Q: What are the two sequences?

A: The target is a bacterial methylated-DNA--[protein]-cysteine S-methyltransferase: MKSYAALLSAPSFSIGIECNADEITGISYLEPQPEVAPKTPLAQEAVRQLRAWLANPAFEFGLPLAPAGTHFQRRVWTRIAAIPAGQTLSYGEVAAAIRSGPRAVGNACGANPYPIVVPCHRVVAANHGLGGFARNSGGFLLEVKKWLLRHERQSPAPSPPGGGGGVPPPPRGRPPPPGAAPGARHDRV

The starting binder is a nanobody: QVQLVESGGGSVQAGGSLRLSCAASGSTLEDLTMAWFRQAPGKGREGVAVIDGGTYYADAVKGRFTISQDNAKNTLYLQMNSLKPEDTAMYYCAAVELGIVRLDKFVSGRYAYWGQGTQVTVSS

Co-folded model of the target and the binder:
Amino acid sequence: MKSYAALLSAPSFSIGIECNADEITGISYLEPQPEVAPKTPLAQEAVRQLRAWLANPAFEFGLPLAPAGTHFQRRVWTRIAAIPAGQTLSYGEVAAAIRSGPRAVGNACGANPYPIVVPCHRVVAANHGLGGFARNSGGFLLEVKKWLLRHERQSPAPSPPGGGGGVPPPPRGRPPPPGAAPGARHDRV
Amino acid sequence: QVQLVESGGGSVQAGGSLRLSCAASGSTLEDLTMAWFRQAPGKGREGVAVIDGGTYYADAVKGRFTISQDNAKNTLYLQMNSLKPEDTAMYYCAAVELGIVRLDKFVSGRYAYWGQGTQVTVSS
């Protein structure tokens, strides 16, 4: 059995999280199973963000993802990452944007190591079908894709500004830059 | 090794336009996240615009600035319209190999390669 840094429940599936000390190394859709609490600061932050997204589909992720994939796969994934929640593109539309074909885009979607955070579920077949999802086109993963798209089409419930509780001020993955030599990186934000 | 050279800076009256260019070598733009940053005197460096699989803009420049690239010329552009004195700054081209980071694109520490900058001055 694969060991996850955390397992988080969604309504009809579980989300497995893999990470090292500094970066997320994988996200998986899993059959429903008991949660596993995160024990490291990064795993805790990943669970916090995924729960925030489950509560509000407009939540924007800010997680450090380990580099993965070929240059072509990264071009596909970065284009897909620009699709807003609640919107979709066809495989052909993504392919046209990166000067490729729909089959190659589909293959790259199936190789996505960070589902949800890299939103390949937002890529759909042109005939309004969902097509195969994550290479393993079983009924489970198709049902996950349907749920993800439905979740992201919902407007968040209105909530009062500010509430009464403390505001959690976590920085959004923004480490302070080191000081730079003259002519080097100028990274003070 | 990626190298970046900016050009197109200058002086302009408020309301005017400029187009900055950044010539890249050592990699194709399609394999990079490309960005413009700026630094006004006495201020920190701030992100202006980013392009990779999508385009992203700082709130202060939305609707006035347009980032684009010409892959055949391996050149990044920033079209700056309706310029204001507050846009006066040294403008830097920056790049990093494509990753999977969707957010924090305006954080300068995410960028590995930098040009030397081109000055933009907007007078009242």

Numbering runs sequentially along each chain. All structures and effects here are predicted, and none is measured.

Q: Where does the nanobody sit?

A: Its CDR1 Glu30 forms salt bridges with target Arg75 and Arg99. In CDR3, Leu98 lies along a target helix, Ile100 meets target Leu65, Ala68, Trp77 and Tyr114, and Leu103 rests on a neighbouring loop.

Q: The first trial is R102K/R110Q in CDR3. Binder Arg102 has no steady contact, and Arg110 grazes target Arg174. Does this undermine the starting design?

A: Yes, severely, in the prediction. No reliable pose emerges, which such sparse contacts don't explain.

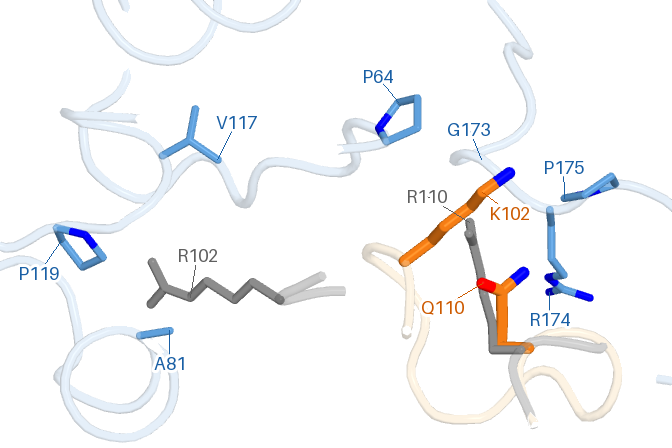
R102K/R110Q overlaid on the earlier pose near target Val117 and Arg174, with old side chains gray, new ones orange and target residues blue. Throughout, dashed lines are the polar contacts of just the one model drawn; the text goes by what most predictions agree on, which may be fewer bonds.

Q: Binder Leu98 packs against target Arg74, Arg75 and Thr78, and hydrogen-bonds to Arg74 through its backbone. Is binding impaired by L98G?

A: Yes, predicted binding falls sharply, leaving no dependable pose. Glycine probably sacrifices packing and loosens the loop.

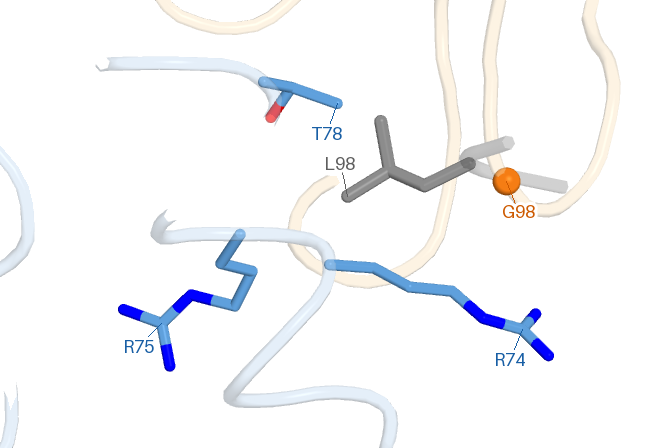
L98G overlaid on the earlier pose, with target Arg74, Arg75 and Thr78.

Q: CDR1 Asp31 brushes target His71 and Arg75. Is binding preserved, improved or reduced following D31Q?

A: Reduced, in the model, and the placement becomes uncertain. A negative charge may suit this basic patch.

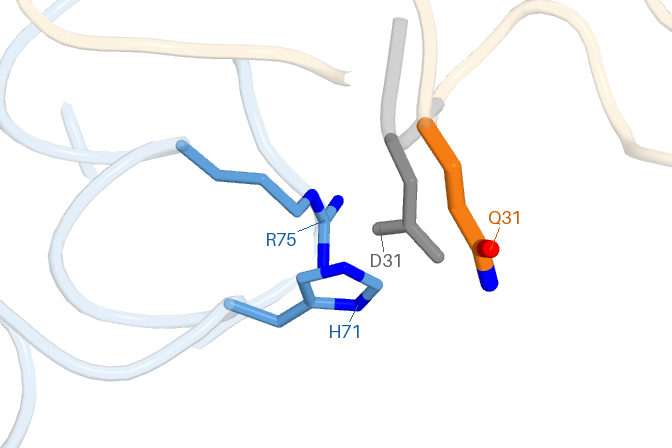
D31Q beside target His71 and Arg75.

Q: Does D31G, removing that same side chain, undermine the design?

A: Yes, the predicted loss is large, again without a trustworthy pose. Both replacements remove the charge, and glycine may also slacken CDR1.

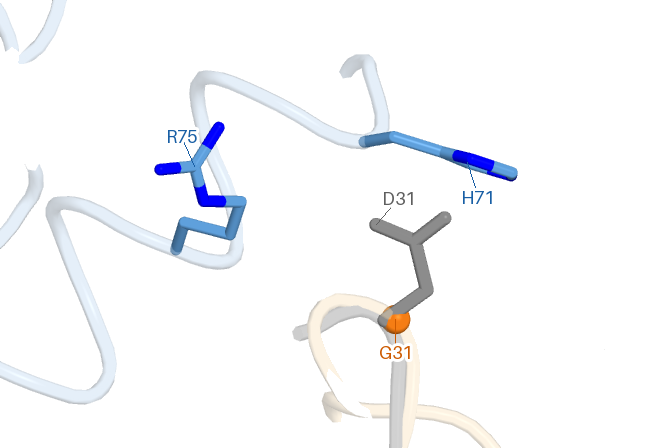
D31G overlaid on the earlier pose, with target His71 and Arg75.

Q: In CDR3, Gly99 skims target Thr78, while Leu103 packs against target Phe61 and Gly62. Is binding impaired by G99F/L103G?

A: Not at all; predicted binding is enhanced, making this the best design so far. The pose shifts, both new residues touch those partners only lightly, and binder Ile100 loses target Ala68. These contacts don't explain the gain, and neither mutation can be credited alone.

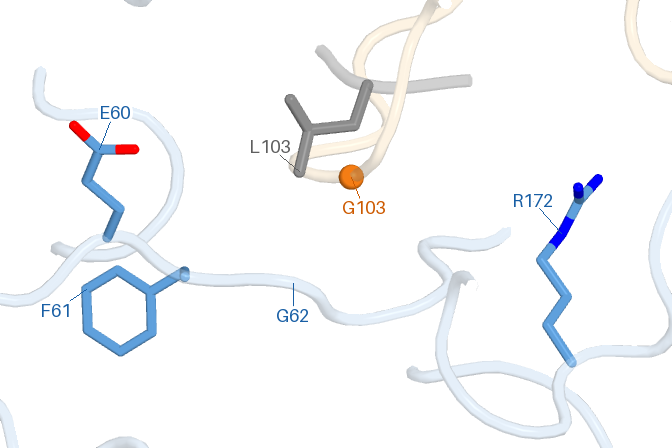
L103G beside target Phe61 and Gly62.

Q: Binder Arg110 now grazes target Pro169. Is binding preserved, improved or reduced following R110N?

A: Greatly reduced, by prediction, with no convincing pose. So faint a contact can't account for that; the arginine may support CDR3's shape.

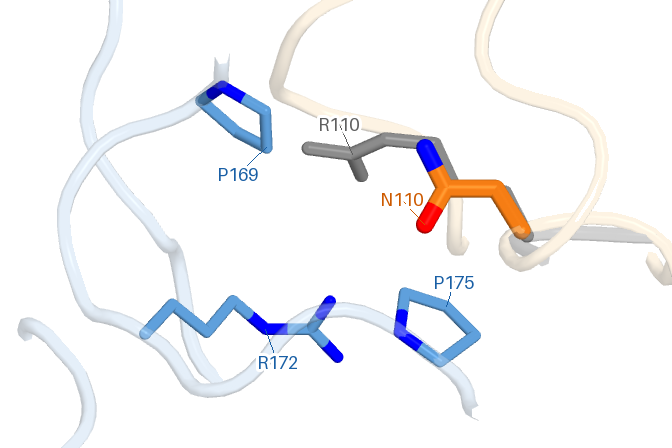
R110N overlaid on the earlier pose, with target Pro169, Arg172 and Pro175.

Q: CDR2 Tyr56 brushes target Ala82. Binder Arg102 now packs against target Phe61, Ala81 and Val117, and hydrogen-bonds to the Gly62 and Ala81 backbones. Does Y56N/R102H undermine the best design so far?

A: Yes, heavily, in the model. No pose is reliable. Histidine may not reach as arginine does, though Y56N could also contribute.

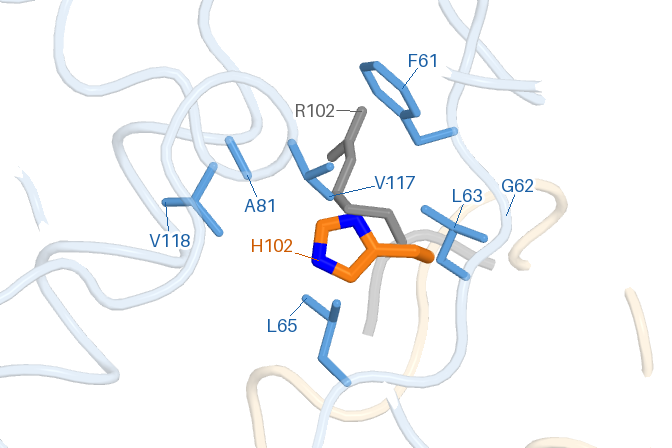
R102H among target Phe61, Gly62, Ala81 and Val117.

Q: I100P/R102I replaces that arginine too, along with binder Ile100, which contacts target Leu65, Trp77, Tyr114 and Val118. Is binding impaired?

A: Not at all; predicted binding is greatly enhanced, and both mutations are kept. In a different pose, Pro100 packs against target Trp77, Thr78 and Val118. Ile102 meets target Phe61, Gly62, Leu65 and Val117, and forms a backbone hydrogen bond with Leu63. Proline may stiffen the loop while isoleucine suits the hydrophobic surface, but their effects aren't separated.

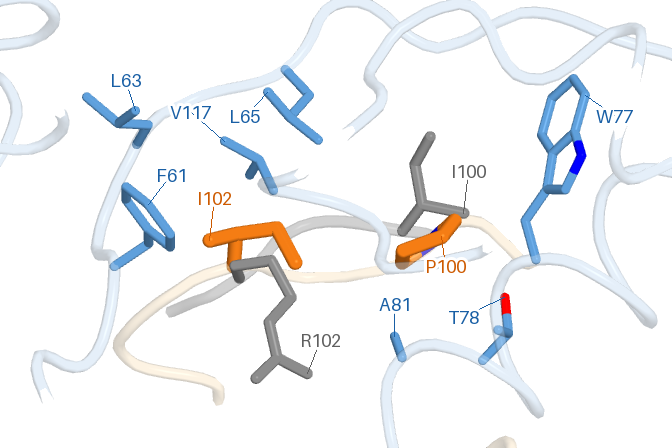
I100P/R102I with target Phe61, Leu63, Leu65, Trp77 and Val117.

Q: Binder Phe99 now contacts target Leu65 through Ala68, plus Arg74, Trp77 and Tyr114. CDR3 Ser108 skims target Val189. Is binding preserved, improved or reduced following F99S/S108G?

A: Sharply reduced, the model says. The pose changes, Ser99 makes just a backbone hydrogen bond to target Thr78, and Gly108 grazes target Asp187. Losing the ring's broad packing is the likelier cause, though it isn't isolated.

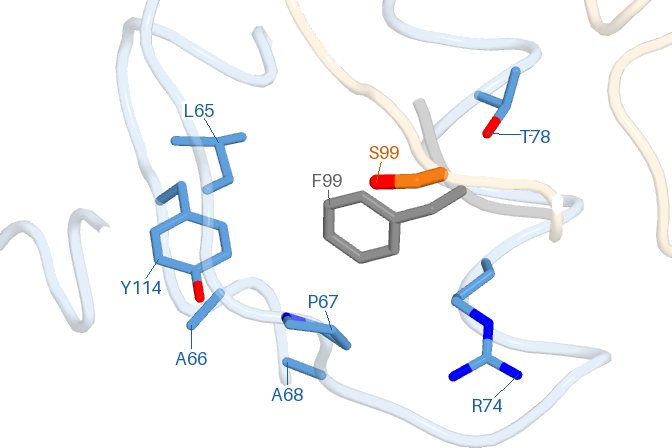
F99S with target Leu65, Pro67, Arg74, Thr78 and Tyr114.

Q: Binder Tyr56 still brushes target Ala82, and Ile102 holds the Phe61 to Leu65 loop. Does Y56F/I102F undermine the best design so far?

A: Yes, predicted binding drops. The pose shifts and Phe56 has no steady contact. Phe102 gains target Ala81 and Val118 but loses Gly62 and the Leu63 hydrogen bond. The ring's bulk may push the backbones apart, although Y56F may also matter.

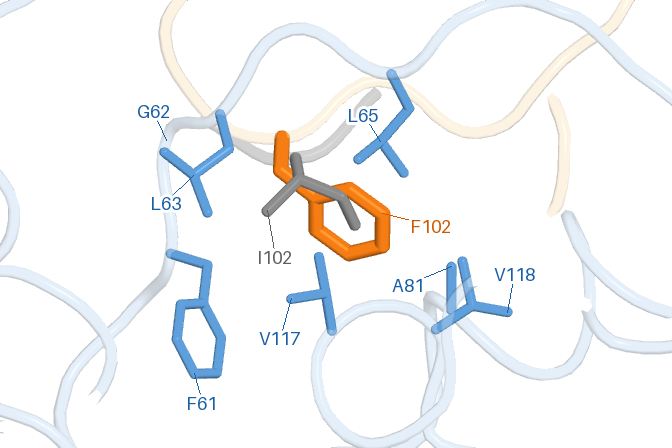
I102F with target Phe61, Leu63, Ala81 and Val118.

Q: Binder Pro100 sits against target Trp77, Thr78 and Val118, while Arg110 has no lasting contact. Is binding impaired by P100I/R110S?

A: Yes, severely, in the prediction, and no credible pose remains. Either mutation could be responsible, since replacing Arg110 alone was already costly.

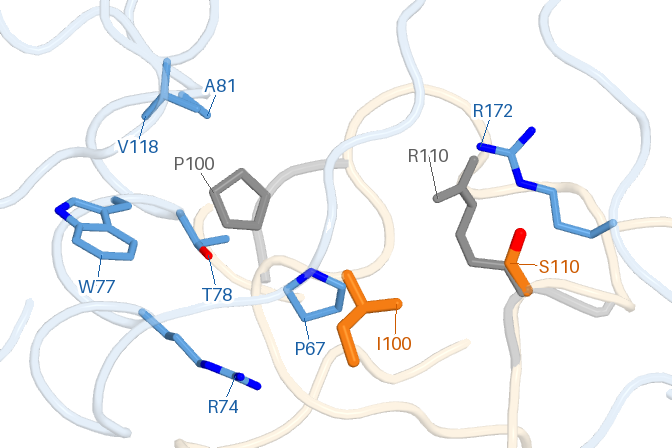
P100I/R110S overlaid on the earlier pose, with target Trp77, Thr78 and Val118.

Q: P100H changes only that proline. Is binding preserved, improved or reduced?

A: Reduced, as modelled. In a different pose, His100 contacts only target Pro67. A compact, rigid residue seems to fit better beside target Trp77.

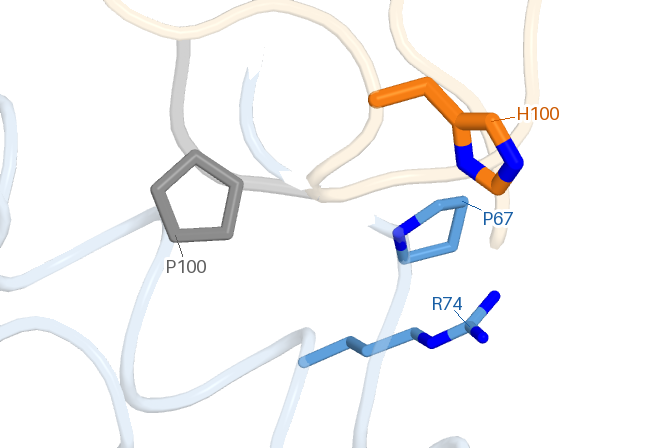
P100H near target Pro67 and Arg74, with the old binder overlaid on the new pose.

Q: Binder Ile102 touches target Phe61, Gly62, Leu65 and Val117, and hydrogen-bonds to Leu63. Does I102L undermine that?

A: No, it is predicted to build on it, becoming the best design so far. The pose differs, yet Leu102 keeps those contacts and adds packing against Leu63. Branching farther from the backbone may give a closer fit.

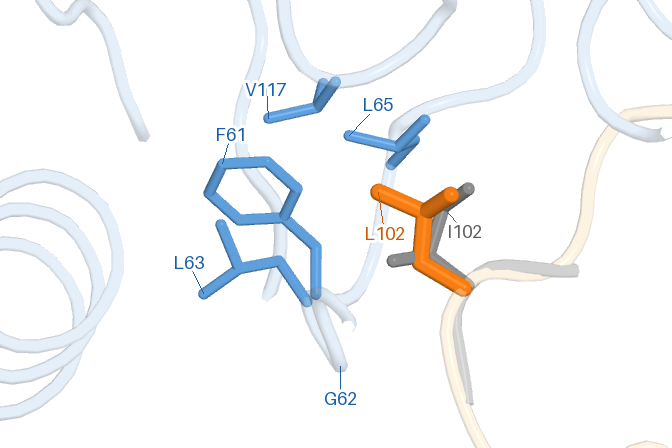
I102L with target Phe61, Leu63, Leu65 and Val117, the old binder overlaid on the new pose.

Q: In CDR2, Asp52 packs against target Thr78, and Gly54 skims target Ala82. Is binding impaired by D52F/G54R?

A: Yes, predicted binding falls steeply. The pose changes; Phe52 touches Thr78 and Ala81, while Arg54 finds no steady partner. Added bulk, or a more positive charge near the arginine-rich helix, may be responsible.

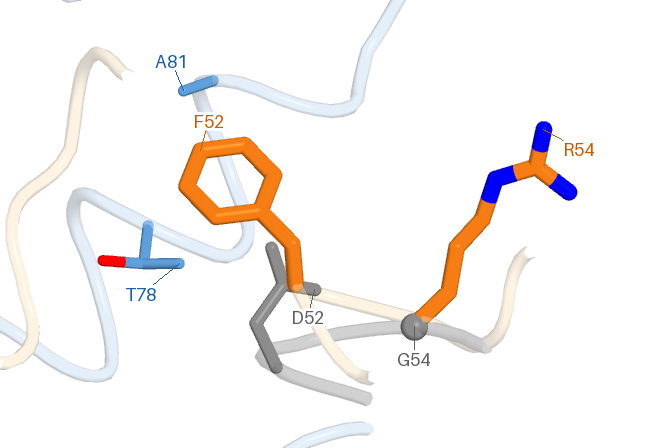
D52F/G54R near target Thr78 and Ala81, with the old binder overlaid on the new pose.

Q: Binder Leu98 still lies against target Arg74, Arg75 and Thr78. Is binding preserved, improved or reduced following L98Q?

A: Reduced, by prediction. The pose shifts, and Gln98 keeps Arg75 and Thr78 but loses Arg74. Together with L98G, this suggests that the arginines' hydrocarbon stems favor a nonpolar partner.

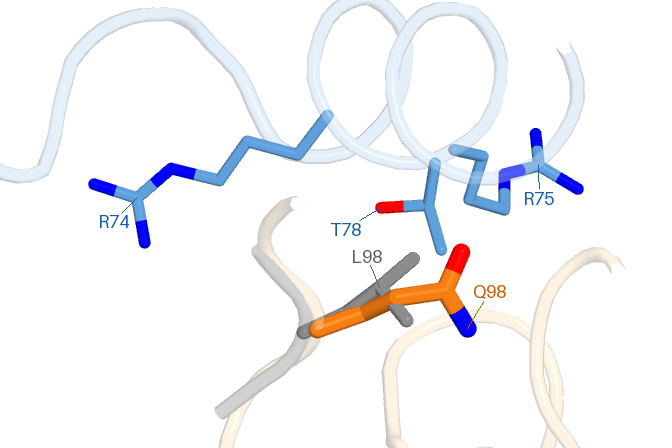
L98Q beside target Arg74, Arg75 and Thr78.

Q: Which design is best overall?

A: The one carrying G99F/I100P/R102L/L103G, with a confidently modelled interface and far better predicted binding than the start: QVQLVESGGGSVQAGGSLRLSCAASGSTLEDLTMAWFRQAPGKGREGVAVIDGGTYYADAVKGRFTISQDNAKNTLYLQMNSLKPEDTAMYYCAAVELFPVLGDKFVSGRYAYWGQGTQVTVSS

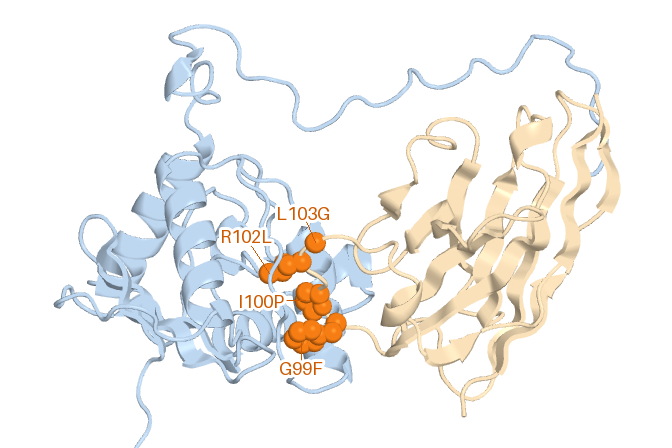
The final complex, with target pale blue, binder pale orange and side chains differing from the start as orange spheres.

Q: What does this target want from a binder?

A: The predictions favor a hydrophobic CDR3: Leu98 along the target helix, aromatic Phe99 between target Leu65, Trp77 and Tyr114, compact Pro100 against Trp77 and Val118, and aliphatic Leu102 by Phe61 and Val117. Binder Leu102 and Gly103 also form backbone hydrogen bonds with target Leu63 and Phe61, respectively.

Acidic residues suit the rim, where binder Glu30 pairs with target Arg75, Glu97 pairs with Arg74, and Asp31 packs against His71.

The predictions discourage glycine or glutamine at binder positions 31 and 98, histidine at 100, and replacing Arg110 despite its sparse contacts. Less certainly, because these mutations came in pairs, they disfavor serine at 99, rings at 102, and bulky replacements at 52 and 54.